The target is the bacterial RNA-binding protein KhpA: MKEFVEYIVKNLVDHPDKVVISEIGGTHTLIIELSVEKSDIGKIIGKKGKTINAIRTLLMSVASRNGIRVNLEILEEANQEEEASQPAT

The starting design is a 92-residue minibinder: SNESDAARERRADREGDRIATRFVRRFKRILRRRKREATEGDEDYRRGDVEDEDLMSAIKKIAKKLAKPAIRKGGVAAARQIMIGYLTDFAQ

Predicted structure:
Amino acid sequence: MKEFVEYIVKNLVDHPDKVVISEIGGTHTLIIELSVEKSDIGKIIGKKGKTINAIRTLLMSVASRNGIRVNLEILEEANQEEEASQPAT
Amino acid sequence: SNESDAARERRADREGDRIATRFVRRFKRILRRRKREATEGDEDYRRGDVEDEDLMSAIKKIAKKLAKPAIRKGGVAAARQIMIGYLTDFAQ
């Protein structure tokens, strides 16, 4: 699972050396956390989120066959900073 | 000055598209088989995912993005081997 995500992501980004993938596992649930260079986040999401959605579908198809539920999450510190820095005035 | 470079890009694009199209067709076949197995004992089964054209189009685009660099590095045969490996994992 992790290797498949790694292969896809490394082919989509400009900084493949910055790709970090963490698996957080329970009994029948797997959470894959993906960390990439800030400038590469848009390349993973794709226009209208189409790329990340396709990656999730491929992962879910393999995980469902093995009786495992998988979630893919991108660590987006930039989004949190952007929301926190919005001026209210 | 490099017409053969332009021809190589066009061939990589065409071959990448062919590999991606084949990948999606085989992936749909796998999904349809799983739906049939689930439907055999359950009529509540939904048939939406395989027919979601937006989703399958996005999967095709990913497959093409994986195939084109592989074609440039090691040729069409290497790219096919890589994509076959993924389909084998899905089928198992």
């Amino acid at each position: 699972m992790k290797e498949f995500v790694e292969y896809i992501v490394k082919n989509l980004v400009d900084h493949p050396d910055k790709v970090v993938i963490s698996e957080i596992g329970g009994t029948h649930t797997l959470i894959i956390e993906l960390s990439v260079e800030k400038s590469d986040i848009g390349k993973i999401i794709g226009k209208k989120g189409k790329t990340i959605n396709a990656i999730r579908t491929l992962l879910m198809s393999v995980a469902s066959r093995n009786g495992i539920r998988v979630n893919l999450e991108i660590l987006e510190e930039a989004n949190q900073e952007e929301e926190a820095s919005q001026p209210a005035t | 000055s490099n017409e053969s470079d332009a021809a190589r890009e066009r061939r990589a694009d065409r071959e990448g598209d062919r590999i991606a199209t084949r990948f999606v067709r085989r992936f749909k076949r796998i999904l349809r088989r799983r739906k049939r197995e689930a439907t055999e004992g359950d009529e509540d089964y939904r048939r939406g995912d395989v027919e979601d054209e937006d989703l399958m189009s996005a999967i095709k685009k990913i497959a093409k993005k994986l195939a084109k660099p592989a074609i440039r590095k090691g040729g069409v045969a290497a790219a096919r081997q890589i994509m076959i490996g993924y389909l084998t994992d899905f089928a198992q």

The site on KhpA is mostly helical, with a hydrophobic patch (Phe4, Ile8, Ala54, Ile55, Leu58, Val62) bordered by polar residues such as Lys50, Thr57, Ser61 and Arg65. The starting binder meets it with helices 1, 3 and 4. All structures and outcomes here come from computation, not measurement. Substitutions are always in the binder.

## Asp89Met

What does Asp89Met in helix 4 do? It is predicted to be helpful and becomes the running best. Aspartate only grazes target Arg65, whereas methionine rests against target Phe4 and Val62. A flexible, nonpolar side chain probably suits this patch better than a charge.

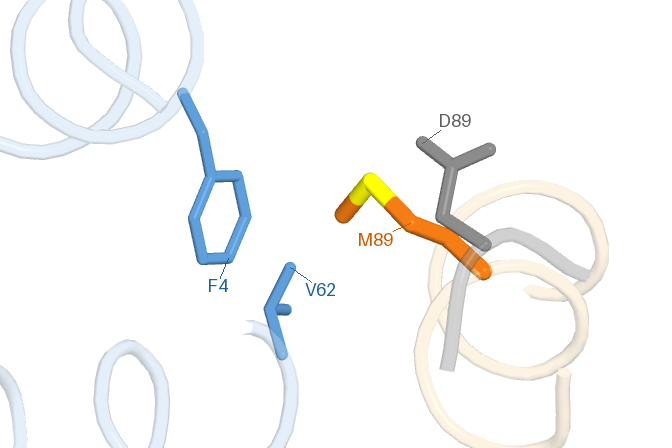
Asp89Met, with the old side chain gray, the new one orange, and target Phe4 and Val62 blue. The close-ups each come from a single predicted structure, whose polar contacts are dashed; the text goes by what most predictions agree on, which may be fewer bonds.

## Leu55Tyr/Ala58Asn/Tyr86Trp

How does Leu55Tyr/Ala58Asn/Tyr86Trp fare? It is predicted to be very harmful and is dropped. Leu55 and Ala58 in helix 3 cover target Lys50, Asn53, Ala54 and Thr57, while Tyr86 in helix 4 meets target Phe4 and Tyr7. Three larger side chains may crowd the interface, but the candidate cannot be placed reliably.

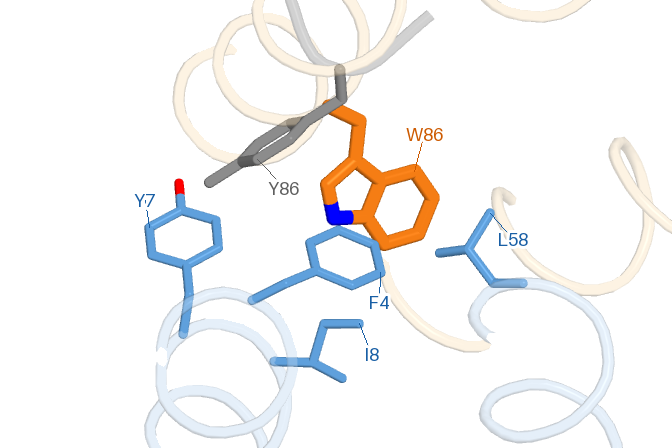
Tyr86Trp with target Phe4, Tyr7, Ile8 and Leu58.

## Arg34Lys/Leu55Gln/Pro69Gly

What follows from Arg34Lys/Leu55Gln/Pro69Gly? The set is predicted to be harmless but no better, so it is not kept. In helix 1, Lys34 loses arginine's hydrogen bonds to target Ser61. Gln55 trades leucine's packing for a hydrogen bond to target Thr57, suggesting that this position accepts some polarity.

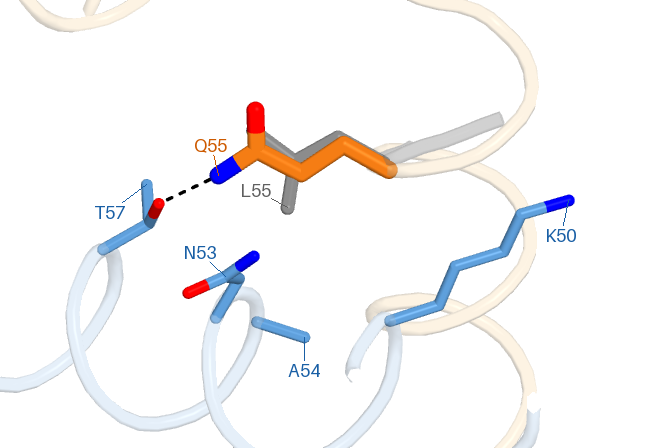
Leu55Gln with target Asn53, Ala54 and Thr57.

## Arg34Tyr/Phe90Ile

Does Arg34Tyr/Phe90Ile help? It is predicted to be harmful, and the running best stands. Tyr34 lies against target Arg65 without arginine's hydrogen bonds to target Ser61. In helix 4, Ile90 retains target Phe4 and Val62 but loses Leu58. Either loss could matter.

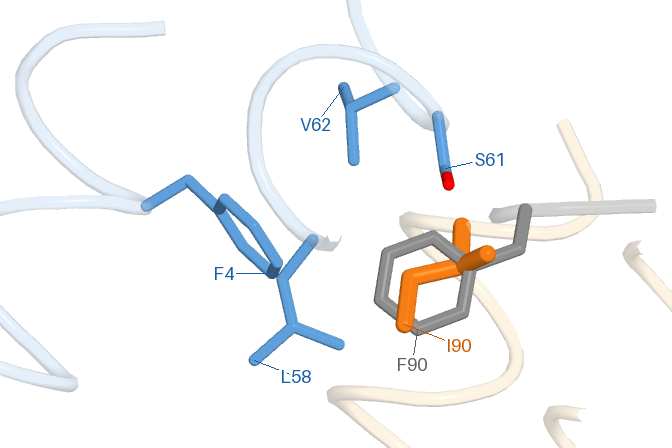
Phe90Ile with target Phe4, Leu58 and Val62.

## Asp54Asn/Ile62Glu/Phe90Tyr

What about Asp54Asn/Ile62Glu/Phe90Tyr? Predicted to be very harmful, it is discarded. No dependable bound structure emerges. Ile62 in helix 3 normally touches target Ile8 and Ala54, so burying a charge there is a plausible cause, though the other substitutions may contribute.

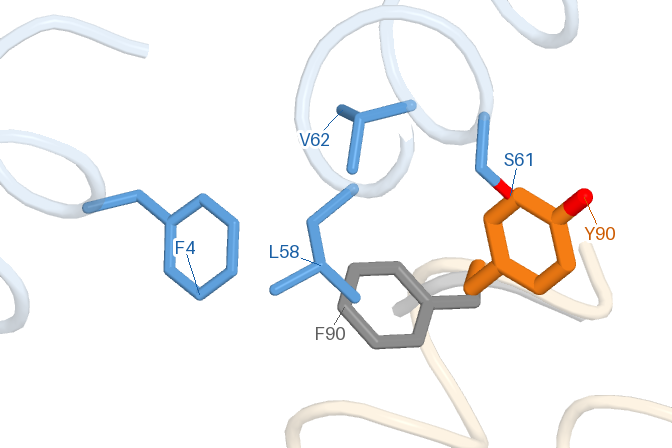
Phe90Tyr laid onto the earlier pose, with target Phe4, Leu58 and Val62.

## Ala58Asp

How does helix 3 take Ala58Asp? The substitution is predicted to be harmful and is left behind. Alanine sits against target Lys50, which aspartate might be expected to attract, yet the binder's placement becomes uncertain. Stripping water from the carboxylate may cost more than the attraction repays.

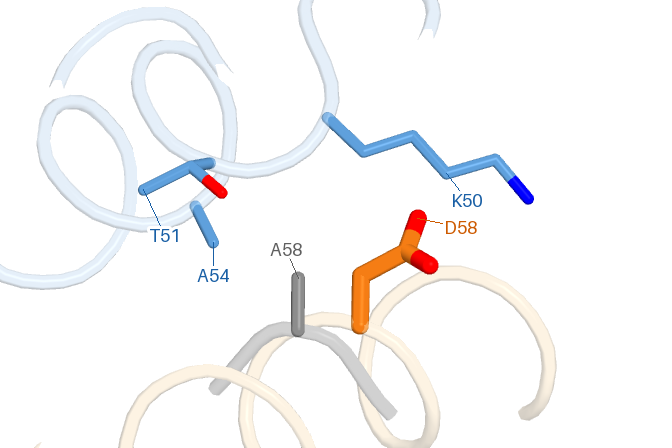
Ala58Asp with target Lys50, Thr51 and Ala54.

## Leu55Gln/Ile59Asn/Ala91His

What happens with Leu55Gln/Ile59Asn/Ala91His? It is predicted to be very harmful and is rejected. The model finds no trustworthy arrangement. Since Gln55 is tolerated in an earlier candidate, suspicion falls on losing Ile59's nonpolar contact with target Ala54 and Thr57, or on replacing Ala91, whose backbone bonds to target Arg65.

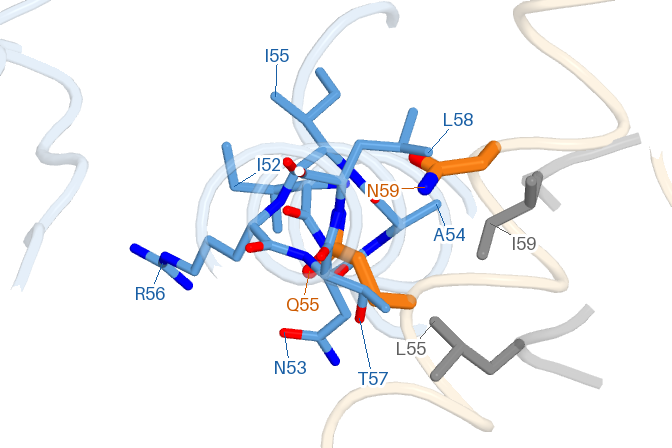
Leu55Gln/Ile59Asn laid onto the earlier pose, with target Asn53, Ala54, Thr57 and Leu58.

## Phe27Tyr/Phe90Val

How does Phe27Tyr/Phe90Val compare? The pair is predicted to be very helpful and joins the running best. Tyr27 in helix 1 keeps a ring against target Leu58 and Ser61 and adds a hydrogen bond to that serine, chemistry that seems suited to the patch's polar edge. The smaller Val90 gives up target Phe4, Leu58 and Val62 for Ser61. Binder Arg34 also gains a hydrogen bond to target Ser64, and binder Ile59 reaches target Leu58. Neither substitution can be credited alone.

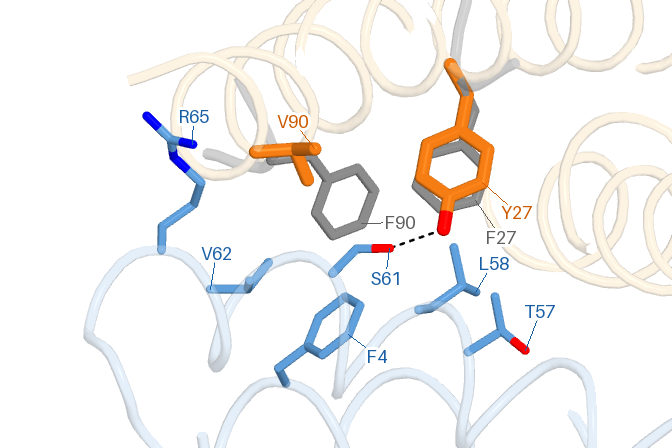
Phe27Tyr/Phe90Val with target Phe4, Leu58, Ser61 and Val62.

## Phe23Trp/Arg34Gly

What does Phe23Trp/Arg34Gly do in helix 1? It is predicted to be very harmful and is dropped. Position 23 loses target Leu58, and position 34 loses target Ser61, Ser64 and Arg65. The binder shifts and its Tyr27 contacts disappear too, suggesting that this helix helps set the orientation.

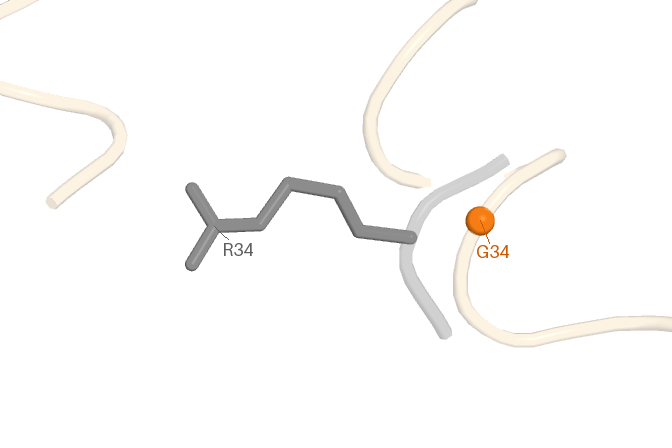
Arg34Gly, with the old binder laid onto the new pose.

## Asp44Phe/Tyr45Leu/Gly48Ile

Does Asp44Phe/Tyr45Leu/Gly48Ile, in helix 2 and the following loop, matter? It is predicted to be helpful, and all three substitutions carry forward. None of the old residues holds a steady contact, but Phe44 spreads across target Thr57, Met60, Ser61 and Ser64. Leu45 and Ile48 merely brush the target. The ring's added coverage is the likeliest explanation, though it is not tested alone.

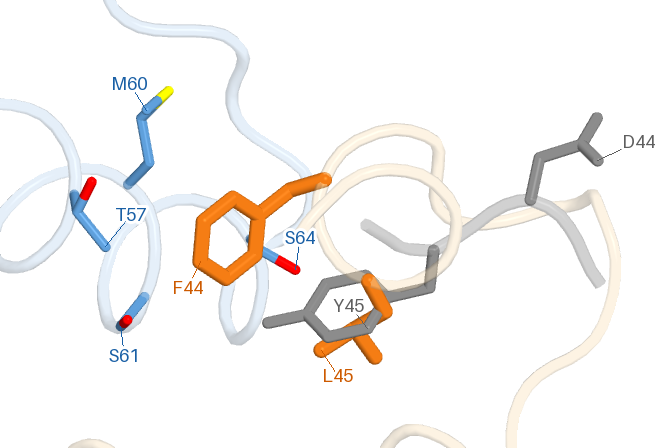
Asp44Phe/Tyr45Leu with target Thr57, Met60, Ser61 and Ser64, the old binder laid onto the new pose.

## Phe44Asn/Leu55Asp/Ile59Trp

Where does Phe44Asn/Leu55Asp/Ile59Trp lead? This candidate is predicted to be very harmful and is set aside. Asn44 and Trp59 hydrogen-bond to the target backbone, and Asp55 forms a salt bridge with target Lys50. However, binder Phe23 and Tyr27 lose target Leu58, and Tyr27 loses its bond to target Ser61. The bulky tryptophan, itself against Leu58, may displace them.

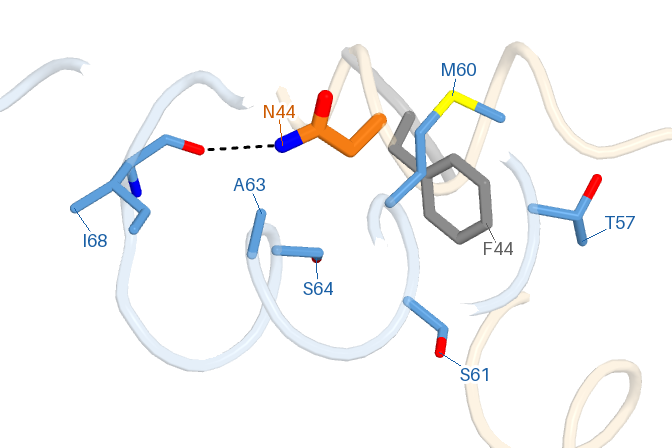
Phe44Asn with target Met60, Ser64 and Ile68.

## Arg34Leu/Pro69Ser/Ile82Gln

What comes of Arg34Leu/Pro69Ser/Ile82Gln? It is predicted to be harmless, leaving the running best unchanged. Leu34 still touches target Arg65 but lacks arginine's hydrogen bonds. New ones, from Ser69 to target Asn11 and from Gln82 to target Tyr7, may compensate, as may removing a positive charge beside Arg65.

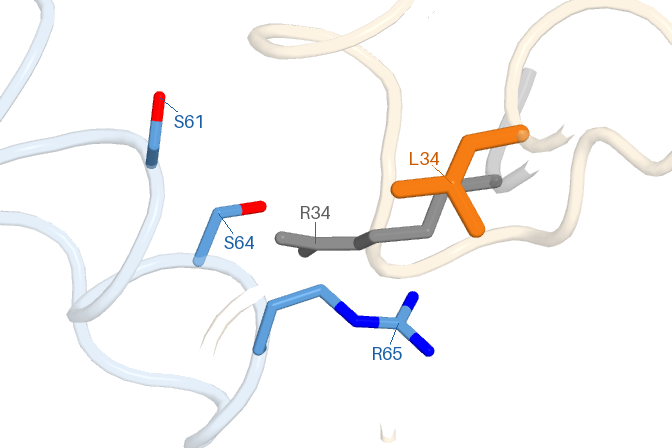
Arg34Leu with target Ser61, Ser64 and Arg65.

## Leu66Phe

How does Leu66Phe in helix 3 turn out? It is predicted to be very harmful, so leucine stays. Both side chains meet target Tyr7, Ile8 and Asn11, although binder Ile82 now loses Tyr7. The contacts hardly explain so large an effect; the rigid ring may fit poorly.

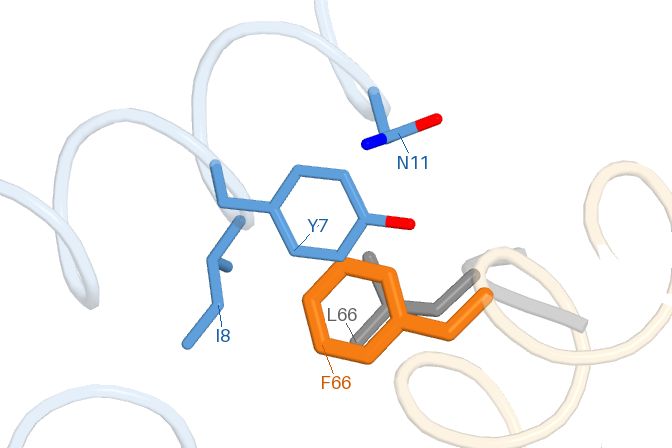
Leu66Phe with target Tyr7, Ile8 and Asn11.

## Asp54Thr/Leu55His

Does Asp54Thr/Leu55His make a difference? Predicted to be harmless, it brings no gain and is not adopted. Thr54 stays against target Lys50 without aspartate's salt bridge, while His55 loses target Ala54 but hydrogen-bonds to target Thr57. The salt bridge appears dispensable in this combination.

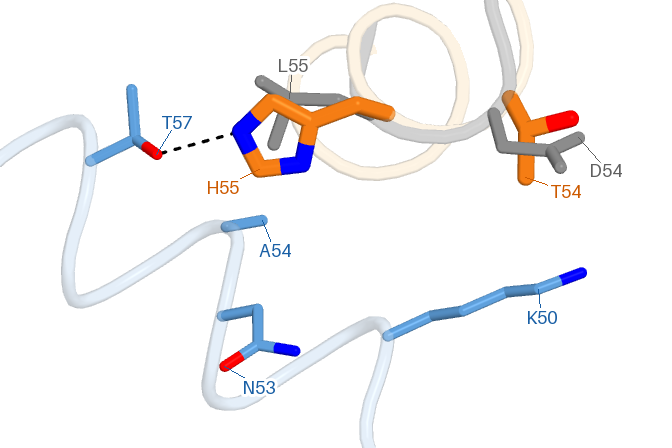
Asp54Thr/Leu55His with target Lys50, Asn53, Ala54 and Thr57.

## Pro69Gly/Gln81Asn

What is the effect of Pro69Gly/Gln81Asn? The pair is predicted to be harmless, and the running best stands. Position 69 in helix 3 only skims target Asn11 either way, and position 81 in helix 4 makes no lasting contact, so little seems to be at stake.

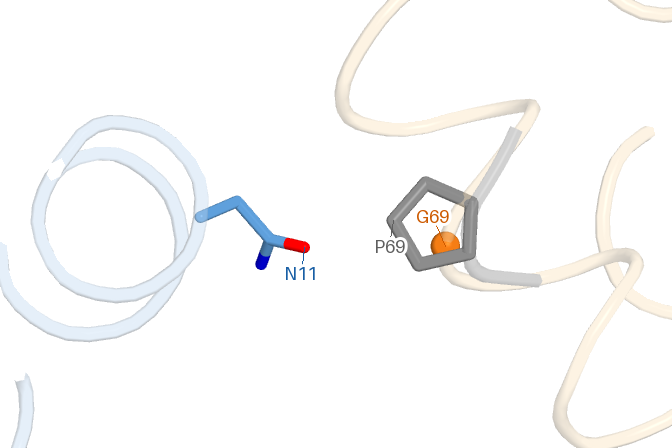
Pro69Gly with target Asn11.

## Ala58Tyr/Pro69Thr

How does Ala58Tyr/Pro69Thr fare? It is predicted to be harmless but is not carried forward. Tyr58 keeps target Lys50 and adds Thr51, while Thr69 turns a glancing contact with target Asn11 into a hydrogen bond. The contacts do not explain why these additions bring no benefit.

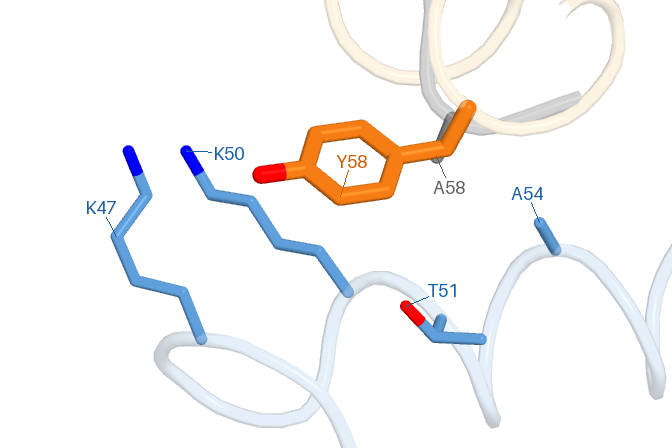
Ala58Tyr with target Lys50 and Thr51.

## Leu55Tyr/Gln92His

What about Leu55Tyr/Gln92His? It is predicted to be very harmful and is discarded. The terminal His92 preserves a backbone hydrogen bond to target Arg65. Tyr55 bonds to target Thr57 but loses target Ala54, and binder Phe44 loses target Ser64. Both candidates containing Tyr55 fare badly, hinting at excess bulk, though neither isolates it.

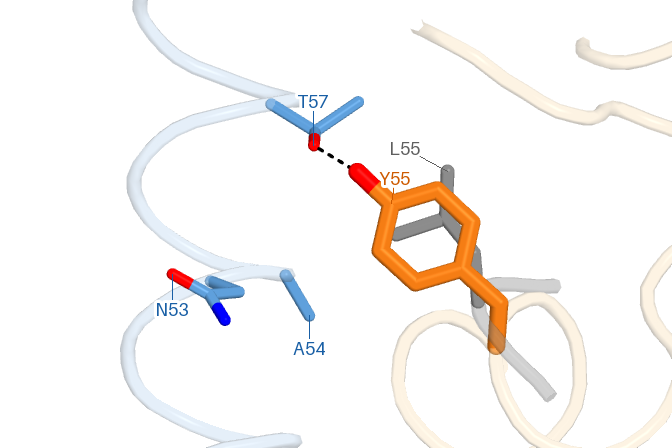
Leu55Tyr with target Asn53, Ala54 and Thr57.

## The overall best

The best design carries Phe27Tyr/Asp44Phe/Tyr45Leu/Gly48Ile/Asp89Met/Phe90Val and is predicted to be far better than the start: SNESDAARERRADREGDRIATRFVRRYKRILRRRKREATEGDEFLRRIDVEDEDLMSAIKKIAKKLAKPAIRKGGVAAARQIMIGYLTMVAQ

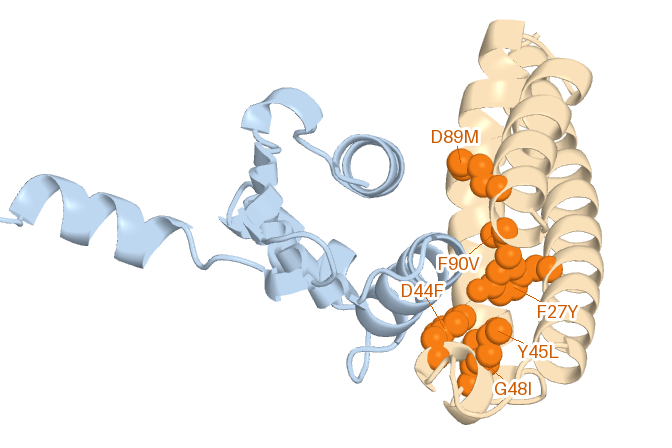
The final complex, with the target pale blue, the binder pale orange, and side chains that differ from the start as orange spheres.

What does KhpA want from a binder? The predictions favor a nonpolar center, with aliphatic Ile59, Ile62 and Leu66 along target Ala54, Leu58 and Ile8. Beside them, binder Phe23, Tyr86 and Met89 cover target Phe4, Leu58 and Val62. Around target Ser61, they favor a hydrogen-bonding ring at binder position 27 paired with a small valine at 90, plus a hydrophobic helix 2 presenting Phe44. Binder positions 34, 55 and 69 accept several side chains in the combinations tried.

The predictions disfavor aspartate at binder position 58 and phenylalanine at 66. Less certainly, because the substitutions come in groups, they argue against charge at 62, asparagine or tryptophan at 59, tyrosine at 55, and changes that pull helix 1 away from target Leu58 and Ser61.